# Fitting a nanobody to the ribonuclease P protein

The surface this nanobody covers runs from a helix onto neighboring strands and loops, mixing hydrophobic side chains with lysines and arginines. It belongs to the ribonuclease P protein component of Aeromonas hydrophila subsp. hydrophila. All structures and binding effects described here are computed rather than measured.

Target sequence: MPTQHTFSRELRLLTPEHFKRVFAEPVRAASPQITLLACPNTLEHPRLGLAVPKKALKRAVWRNRVKRVVRESFRLNQANLPAIDIVVIAKAGVKEMDNEELFKLLEKLWRTLSRRCNG

Starting nanobody: QVQLQESGGGLVQAGGSLRLSCAASGTNFDDDTFGWYRQAPGKQREWVAGILSGYPPLYADFVKGRFTISRDNAKNTVFLQMNSLKPEDTAVYYCNRLGGGDDPEDSPWGKGTQVTVSS

A model of the two together, with the target as the first chain:
């Protein structure tokens, strides 16, 4: 069975049009290390897109670690998120954080997004 | 906290061009996301264009290839080149981080720069 141990495709933002909708009127939650931008969608679940630019994180191992942690955090928290499309933007400061710090930061940012999107 | 100051607006005849500038002060300009927005009298502020590091710029549909957003990291400046201007482009133009203004302590709106396009 090919389990959904990775994100399933319907939970991903994949196209420029997906990102454009988010950029048009986003709700923002941010720290010095990570910015989240989100907008409501018409689905019954959240979706996640990642922007982990090479200019911010030059080493592939750094980028892959950030992507892995963000996806796992999203997977663990998605039941508590509204039906929003979310773009996670990694900044250079994220390489200074260990995984535990990054998980805690993301949990705070998901809660901030939920509050701002529901309020 | 990033502080942003818009300039470059003015009066121009239809078909003309203007180049708006957005000077940023603060840290992490290279890692940040930026957008241009506009607000015509009696209307809500609307997104015009967005740029983030490592991803192609995105534009609202009404731009139709007439405007170009760009950034100069050495000068901490975001630009909006506006060509083929129409009277309906008349508005106060603002720059901000994408999703800025939802948290005024993080990314407050500036005063904007007036663009007036005469027939």
């Amino acid at each position: 069975m090919p389990t959904q141990h990775t994100f399933s495709r319907e939970l991903r933002l994949l196209t420029p049009e997906h990102f454009k909708r988010v950029f048009a009127e986003p709700v923002r939650a941010a720290s010095p290390q990570i910015t989240l931008l989100a907008c409501p969608n018409t689905l019954e679940h959240p979706r996640l897109g990642l922007a982990v630019p090479k200019k911010a994180l030059k080493r592939a191992v750094w980028r892959n670690r950030v992507k892995r942690v963000v996806r796992e955090s999203f997977r663990l928290n998605q039941a508590n998120l509204p039906a929003i499309d979310i773009v996670v933007i990694a900044k250079a400061g994220v390489k200074e954080m260990d995984n535990e710090e990054l998980f805690k930061l993301l949990e705070k940012l998901w809660r901030t997004l939920s509050r701002r999107c529901n309020g | 906290q990033v502080q942003l100051q818009e300039s470059g607006g003015g009066l121009v005849q239809a078909g003309g061009s203007l180049r708006l500038s957005c000077a940023a002060s603060g840290t992490n300009f290279d890692d940040d996301t930026f957008g241009w927005y506009r607000q015509a009298p009696g209307k809500q502020r609307e997104w015009v264009a967005g740029i983030l590091s490592g991803y192609p710029p995105l534009y609202a549909d009404f731009v139709k290839g007439r405007f170009t957003i760009s950034r100069d990291n050495a000068k901490n400046t975001v630009f909006l080149q506006m060509n083929s201007l129409k009277p309906e482009d008349t508005a106060v133009y603002y720059c901000n981080r994408l999703g800025g203004g939802d948290d005024p302590e993080d990314s407050p709106w500036g005063k904007g720069t007036q663009v007036t396009v005469s027939s």

Numbering is sequential along each chain, not by an antibody scheme. The 119-residue binder has three binding loops, CDR1 to CDR3, on a supporting framework. Each replacement is made on the best design so far.

## CDR2 and the CDR3 aspartates

S53W puts tryptophan in place of binder Ser53, a CDR2 residue that grazes target Pro53 and Lys55. The variant shows essentially unchanged predicted binding and is not kept. Trp53 rests against target Lys55, but covering a flexible lysine may be worth little.

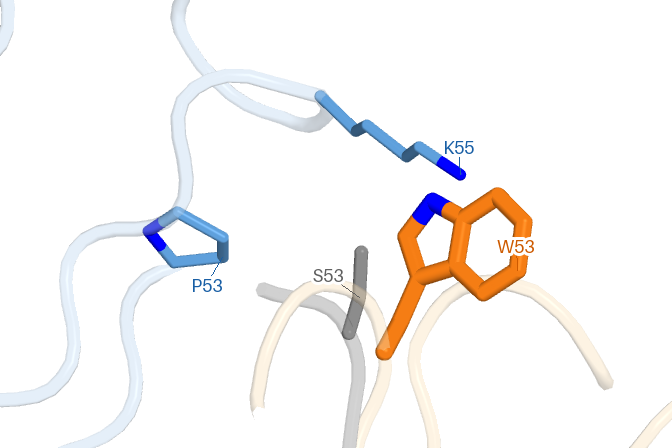
S53W beside target Pro53 and Lys55, with the old side chain gray, the new one orange and target residues blue. In every panel, a dashed line is a polar contact in that particular model; the discussion ignores those that don't recur across predictions.

L52R replaces binder Leu52, which lies against target Phe23. The prediction is a large regression from the best design so far, and leucine stays. The variant cannot be placed reliably on the target, possibly because this hydrophobic spot cannot compensate a charged side chain for losing water.

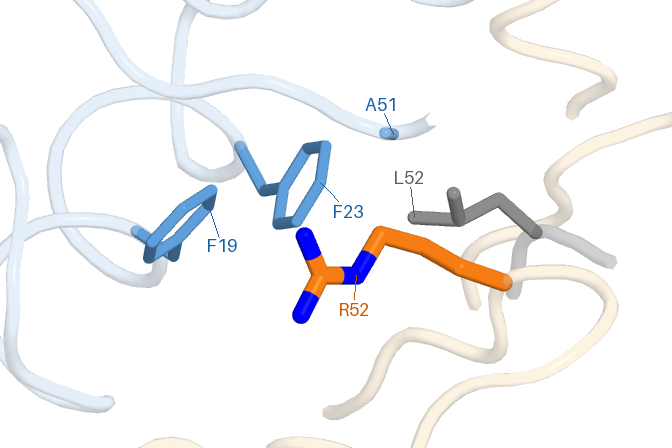
L52R with target Phe19, Phe23 and Ala51.

D106N neutralizes binder Asp106 in CDR3, which forms a salt bridge with target Arg28. In the modelled complex this change is roughly affinity-neutral, and it is set aside. Asn106 has no lasting target contact, suggesting that the bridge contributes little, as is common for ion pairs exposed to water.

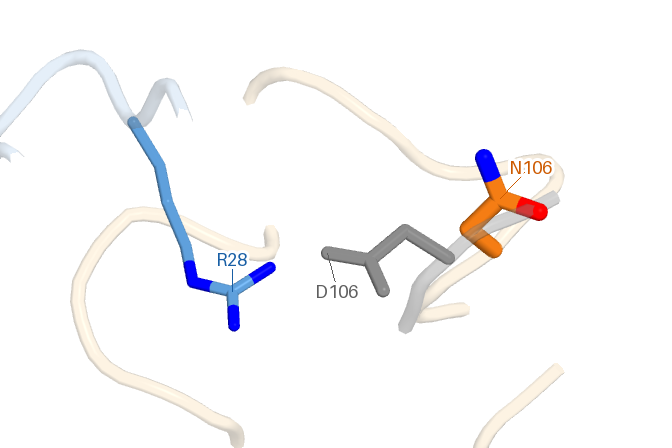
D106N with target Arg28.

S53D places an acid where binder Ser53 skims target Pro53 and Lys55. Predicted binding is about the same, so serine remains. Asp53 lies against target Lys55 and forms a salt bridge with it, while binder Leu52 trades target Phe23 for Ile89. The gains and the loss may cancel.

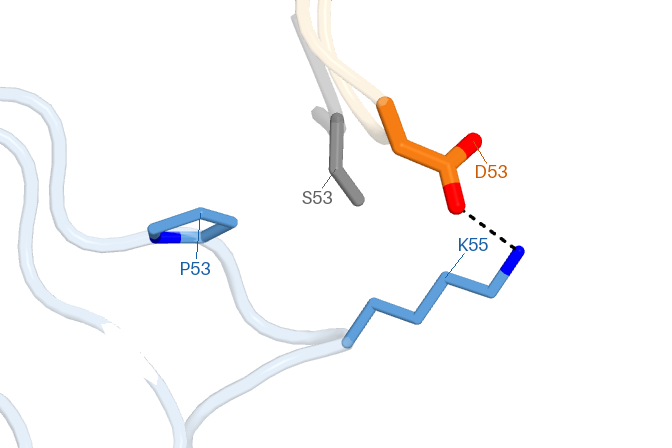
S53D with target Pro53 and Lys55.

D103E lengthens binder Asp103, a CDR3 residue just within reach of target Arg116. The design is predicted to be about level with the best so far and is not adopted. Glu103 finds no steady partner and the binder shifts, its Leu52 gaining target Ile89 and its Leu58 losing target Lys20. The extra reach apparently buys nothing.

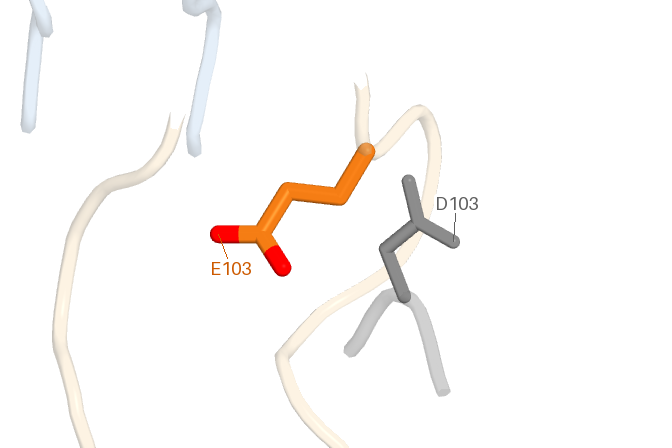
D103E, with the old binder laid onto the new pose and no target residue near enough to draw.

Y55E replaces binder Tyr55 in CDR2, which has no consistent target contact at this stage. The change is computed to be about neutral for affinity, and tyrosine stays. Glu55 brushes target Ala51 and Pro53, neither of which can pair with its charge, and binder Leu52 picks up target Ile89.

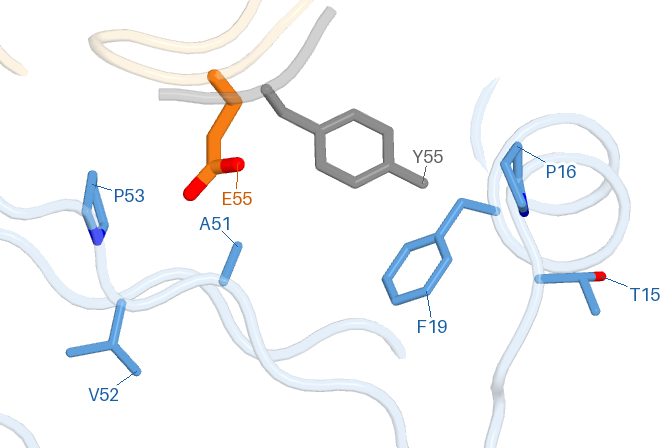
Y55E with target Phe19, Ala51, Val52 and Pro53 among its neighbors.

## CDR3 and CDR1 along the target's strands

G99A adds a methyl group to binder Gly99, where CDR3 lightly touches target Pro26 and Arg28. The variant shows reduced predicted binding and is dropped. No dependable bound arrangement emerges. The loop may need glycine's small size, or backbone angles that other residues adopt poorly.

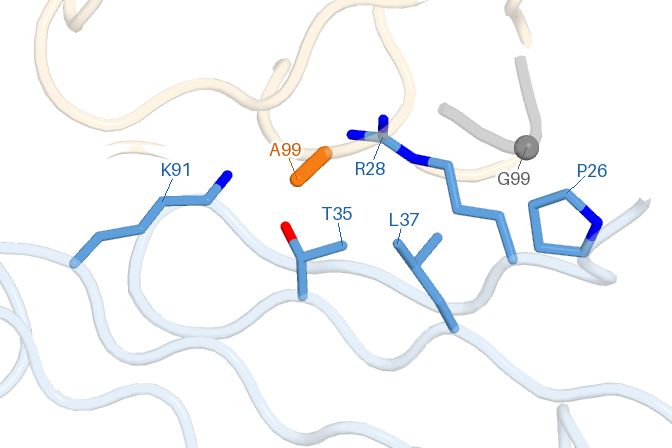
G99A laid onto the earlier design's pose, near target Pro26, Arg28, Thr35, Leu37 and Lys91.

G99P puts proline at the same binder position, beside target Pro26 and Arg28. The design is predicted to fall far behind the best so far and is discarded. Its placement is also uncertain. Proline adds bulk and restricts the backbone, so either explanation could apply.

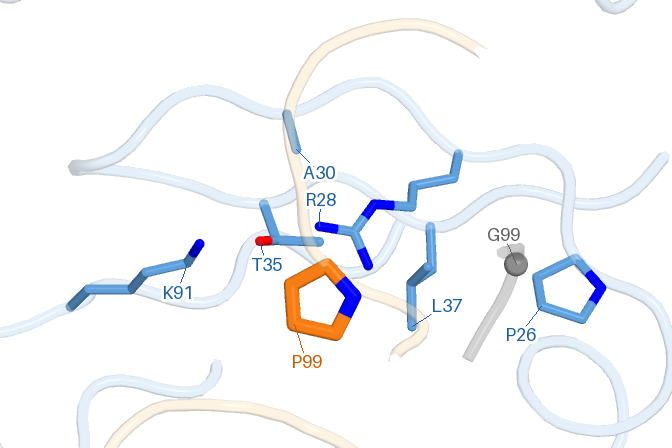
G99P laid onto the earlier design's pose, with target residues including Pro26, Arg28 and Leu37.

T33M lengthens binder Thr33, a CDR1 residue in faint contact with target Ile89. In the modelled complex this is a strongly affinity-reducing change, so threonine stays. There is no trustworthy pose to inspect, but methionine may be too long for the space against the strands.

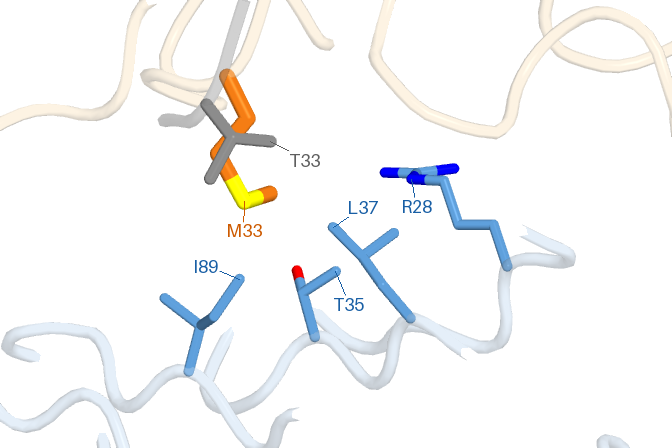
T33M with target Arg28, Thr35, Leu37 and Ile89.

D102Q exchanges binder Asp102, which grazes target Val27 and Arg28 from CDR3, for a longer, neutral amide. The variant shows improved predicted binding and becomes the best design so far. Gln102 settles against target Val27, plausibly because it reaches farther and brings no charge to that nonpolar side chain.

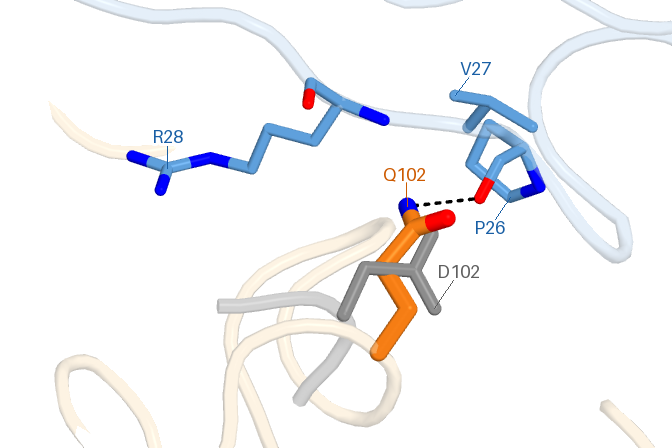
D102Q with target Pro26, Val27 and Arg28.

## The target's loops and helix

D31E extends binder Asp31 in CDR1, which rests on target Lys91. The prediction is an improvement on the best design so far, and the replacement is carried forward with D102Q. Glu31 keeps that contact and hydrogen-bonds to the backbone of target Ala92. Asp31 makes this bond in the starting design but not after D102Q, so the added methylene probably brings it back within reach.

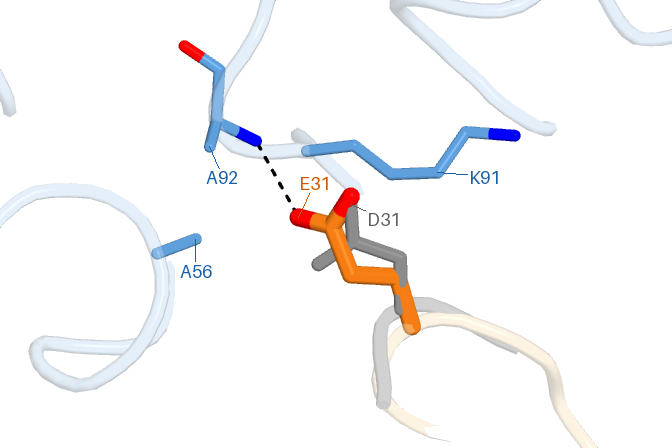
D31E with target Ala56, Lys91 and Ala92.

L58Y replaces binder Leu58 in CDR2, which sits on Phe19, Lys20 and Phe23 of the target helix. The change is computed to enhance affinity and joins D102Q and D31E. Tyr58 touches the same residues, so the gain probably comes from fit: a broad ring can suit both the phenylalanines and the hydrocarbon stem of the lysine.

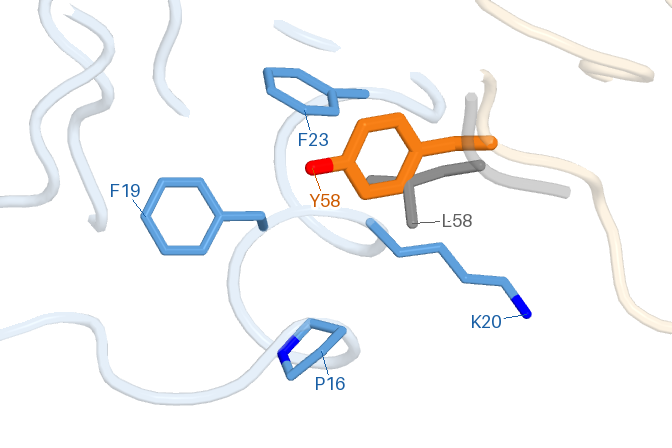
L58Y with target Pro16, Phe19, Lys20 and Phe23.

G99Y introduces an aromatic ring at binder Gly99, still in light contact with target Pro26 and Arg28. The variant shows greatly reduced predicted binding and is not kept. As with alanine and proline, no reliable pose results, consistent with a loop that cannot accommodate a side chain here.

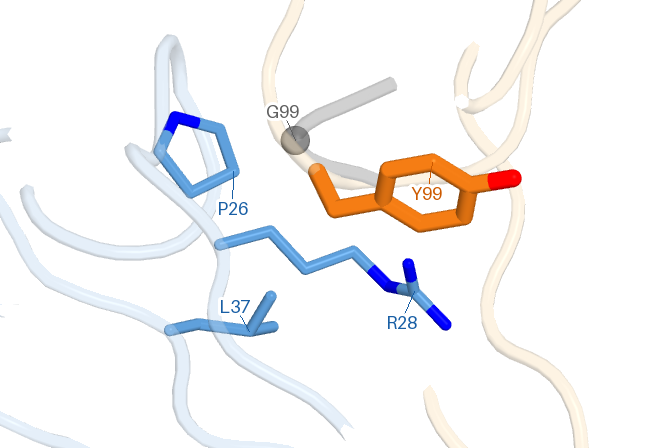
G99Y with target Pro26, Arg28 and Leu37.

Y55V shortens binder Tyr55, which by now lies against target Ala51 and Pro53 and hydrogen-bonds to the backbone of target Val52. This is a predicted regression from the best design so far, so tyrosine remains. Val55 holds none of these contacts, presumably lacking the reach and the hydroxyl. Y55E may have cost nothing because the tyrosine was not yet engaged, a reminder that each result depends on the surrounding design.

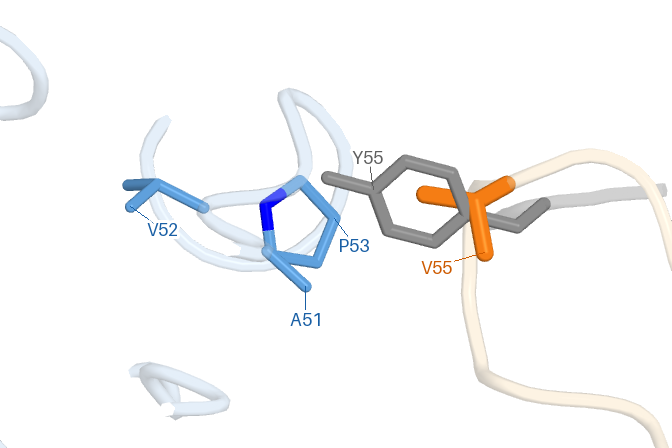
Y55V with target Ala51, Val52 and Pro53.

## Around target Phe23 and Arg28

T33F puts a ring at binder Thr33, now skimming target Leu37 and Ile89. The change sharply reduces modelled affinity and is dropped. Phe33 meets target Phe23 and Ile89, but binder Tyr58 loses target Phe19. Together with T33M, this suggests that bulk here disturbs the wider fit, even when it adds local contacts.

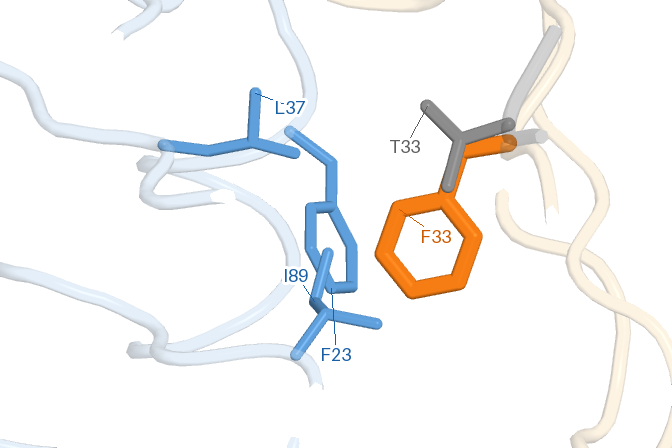
T33F with target Phe23, Leu37 and Ile89.

G99S gives binder Gly99, at the edge of target Pro26 and Arg28, a small polar side chain. The variant shows much weaker predicted binding, and glycine stays. Ser99 contacts target Thr35, with a backbone hydrogen bond, and its neighbors rearrange. Target Arg28 gains hydrogen bonds to binder Asn96 and the Arg97 backbone, but loses its packing with Arg97 and a salt bridge to binder Asp32. The charge of Arg97 now sits near target Lys91 instead of Arg28. Even a small side chain seems to force a less favorable arrangement.

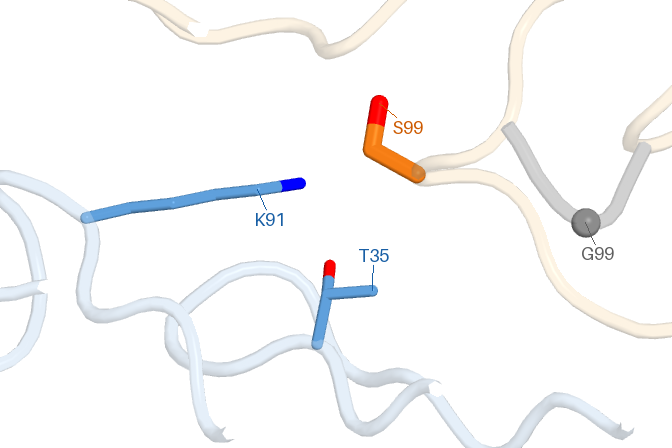
G99S with target Thr35 and Lys91, the old binder laid onto the new pose.

L98F enlarges binder Leu98, which presses on target Phe23 and Leu37 from CDR3. The prediction puts it far below the best design so far, and it is set aside. Phe98 keeps both partners, and binder Gln102 gains a hydrogen bond to the backbone of target Pro26. However, packing is lost between binder Tyr58 and target Phe19, and between binder Arg97 and target Arg28. The rigid ring may wedge the surfaces apart.

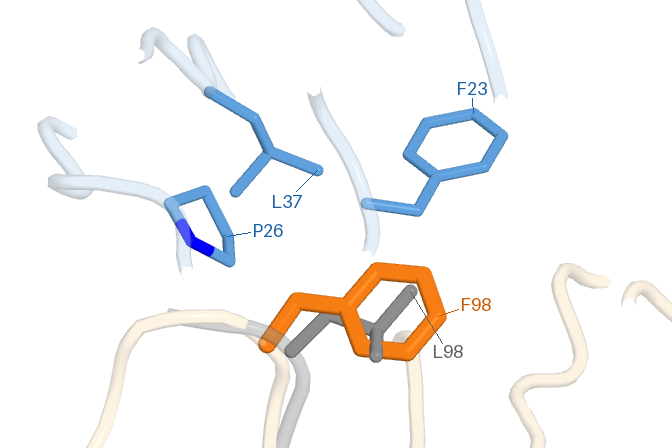
L98F with target Phe23, Pro26 and Leu37.

L52F makes the same exchange at binder Leu52, now nestled against target Phe23 and Ile89. In the modelled complex it reduces affinity, so leucine is retained. Phe52 touches the same partners, but binder framework residue Trp47 loses target Lys20. Read alongside L52R, this suggests that leucine's size matters as well as its hydrophobicity.

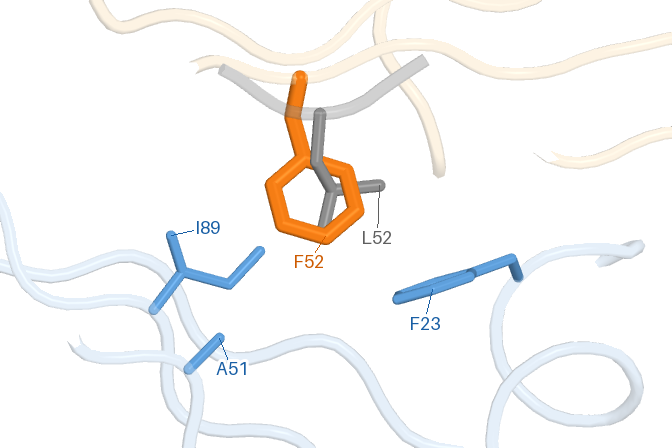
L52F with target Phe23, Ala51 and Ile89.

D106G removes the side chain of binder Asp106, which is paired with target Arg28. The variant shows roughly unchanged predicted binding and is not carried forward. Gly106 makes no stable contact, binder Asp103 forms a salt bridge with target Arg28, and binder Gln102 leaves target Val27. As with D106N, the original bridge appears dispensable, here perhaps helped by another acid standing in.

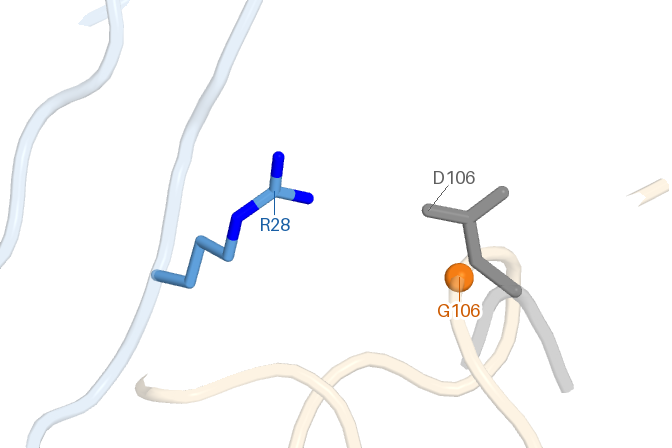
D106G with target Arg28.

## The whole interface

The best design overall combines D31E, L58Y and D102Q. It is predicted to bind far better than the starting nanobody, and its interface is modelled with confidence.

Final nanobody: QVQLQESGGGLVQAGGSLRLSCAASGTNFDEDTFGWYRQAPGKQREWVAGILSGYPPYYADFVKGRFTISRDNAKNTVFLQMNSLKPEDTAVYYCNRLGGGQDPEDSPWGKGTQVTVSS

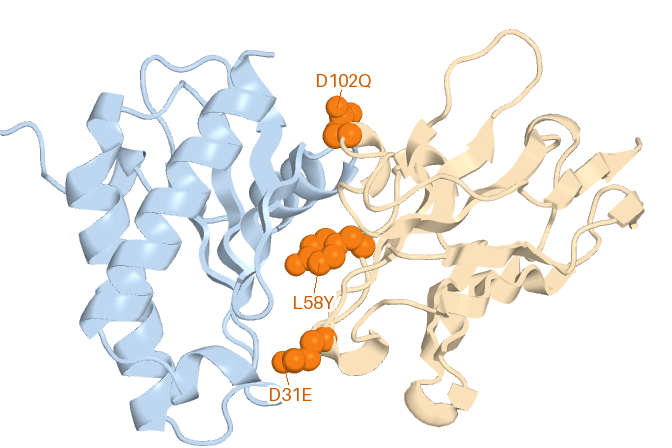
The final complex, with the target pale blue, the binder pale orange and the side chains from D31E, L58Y and D102Q as orange spheres.

The predictions favor a binder that closely fits the hydrophobic patch around target Phe23, using Trp47, Leu52, Tyr58 and Leu98. An aromatic ring is favored at binder position 58, over the helix, whereas positions 52 and 98 do better with leucine. Around this core, they favor side chains with enough reach: Glu31 to the backbone of target Ala92, Tyr55 to the backbone of target Val52, and a neutral Gln102 to target Val27.

Binder acids complement the target's positive charges, with Asp32 and Asp106 at target Arg28, Asp61 at target Lys20 and Asp103 at target Arg116. Yet removing the bridge at binder position 106, or adding one at 53, hardly changes predicted binding. What the predictions argue against is crowding or reshaping the center: arginine at binder position 52, phenylalanine at 52 or 98, a bulky residue in place of Thr33, or any of the tested alternatives to Gly99.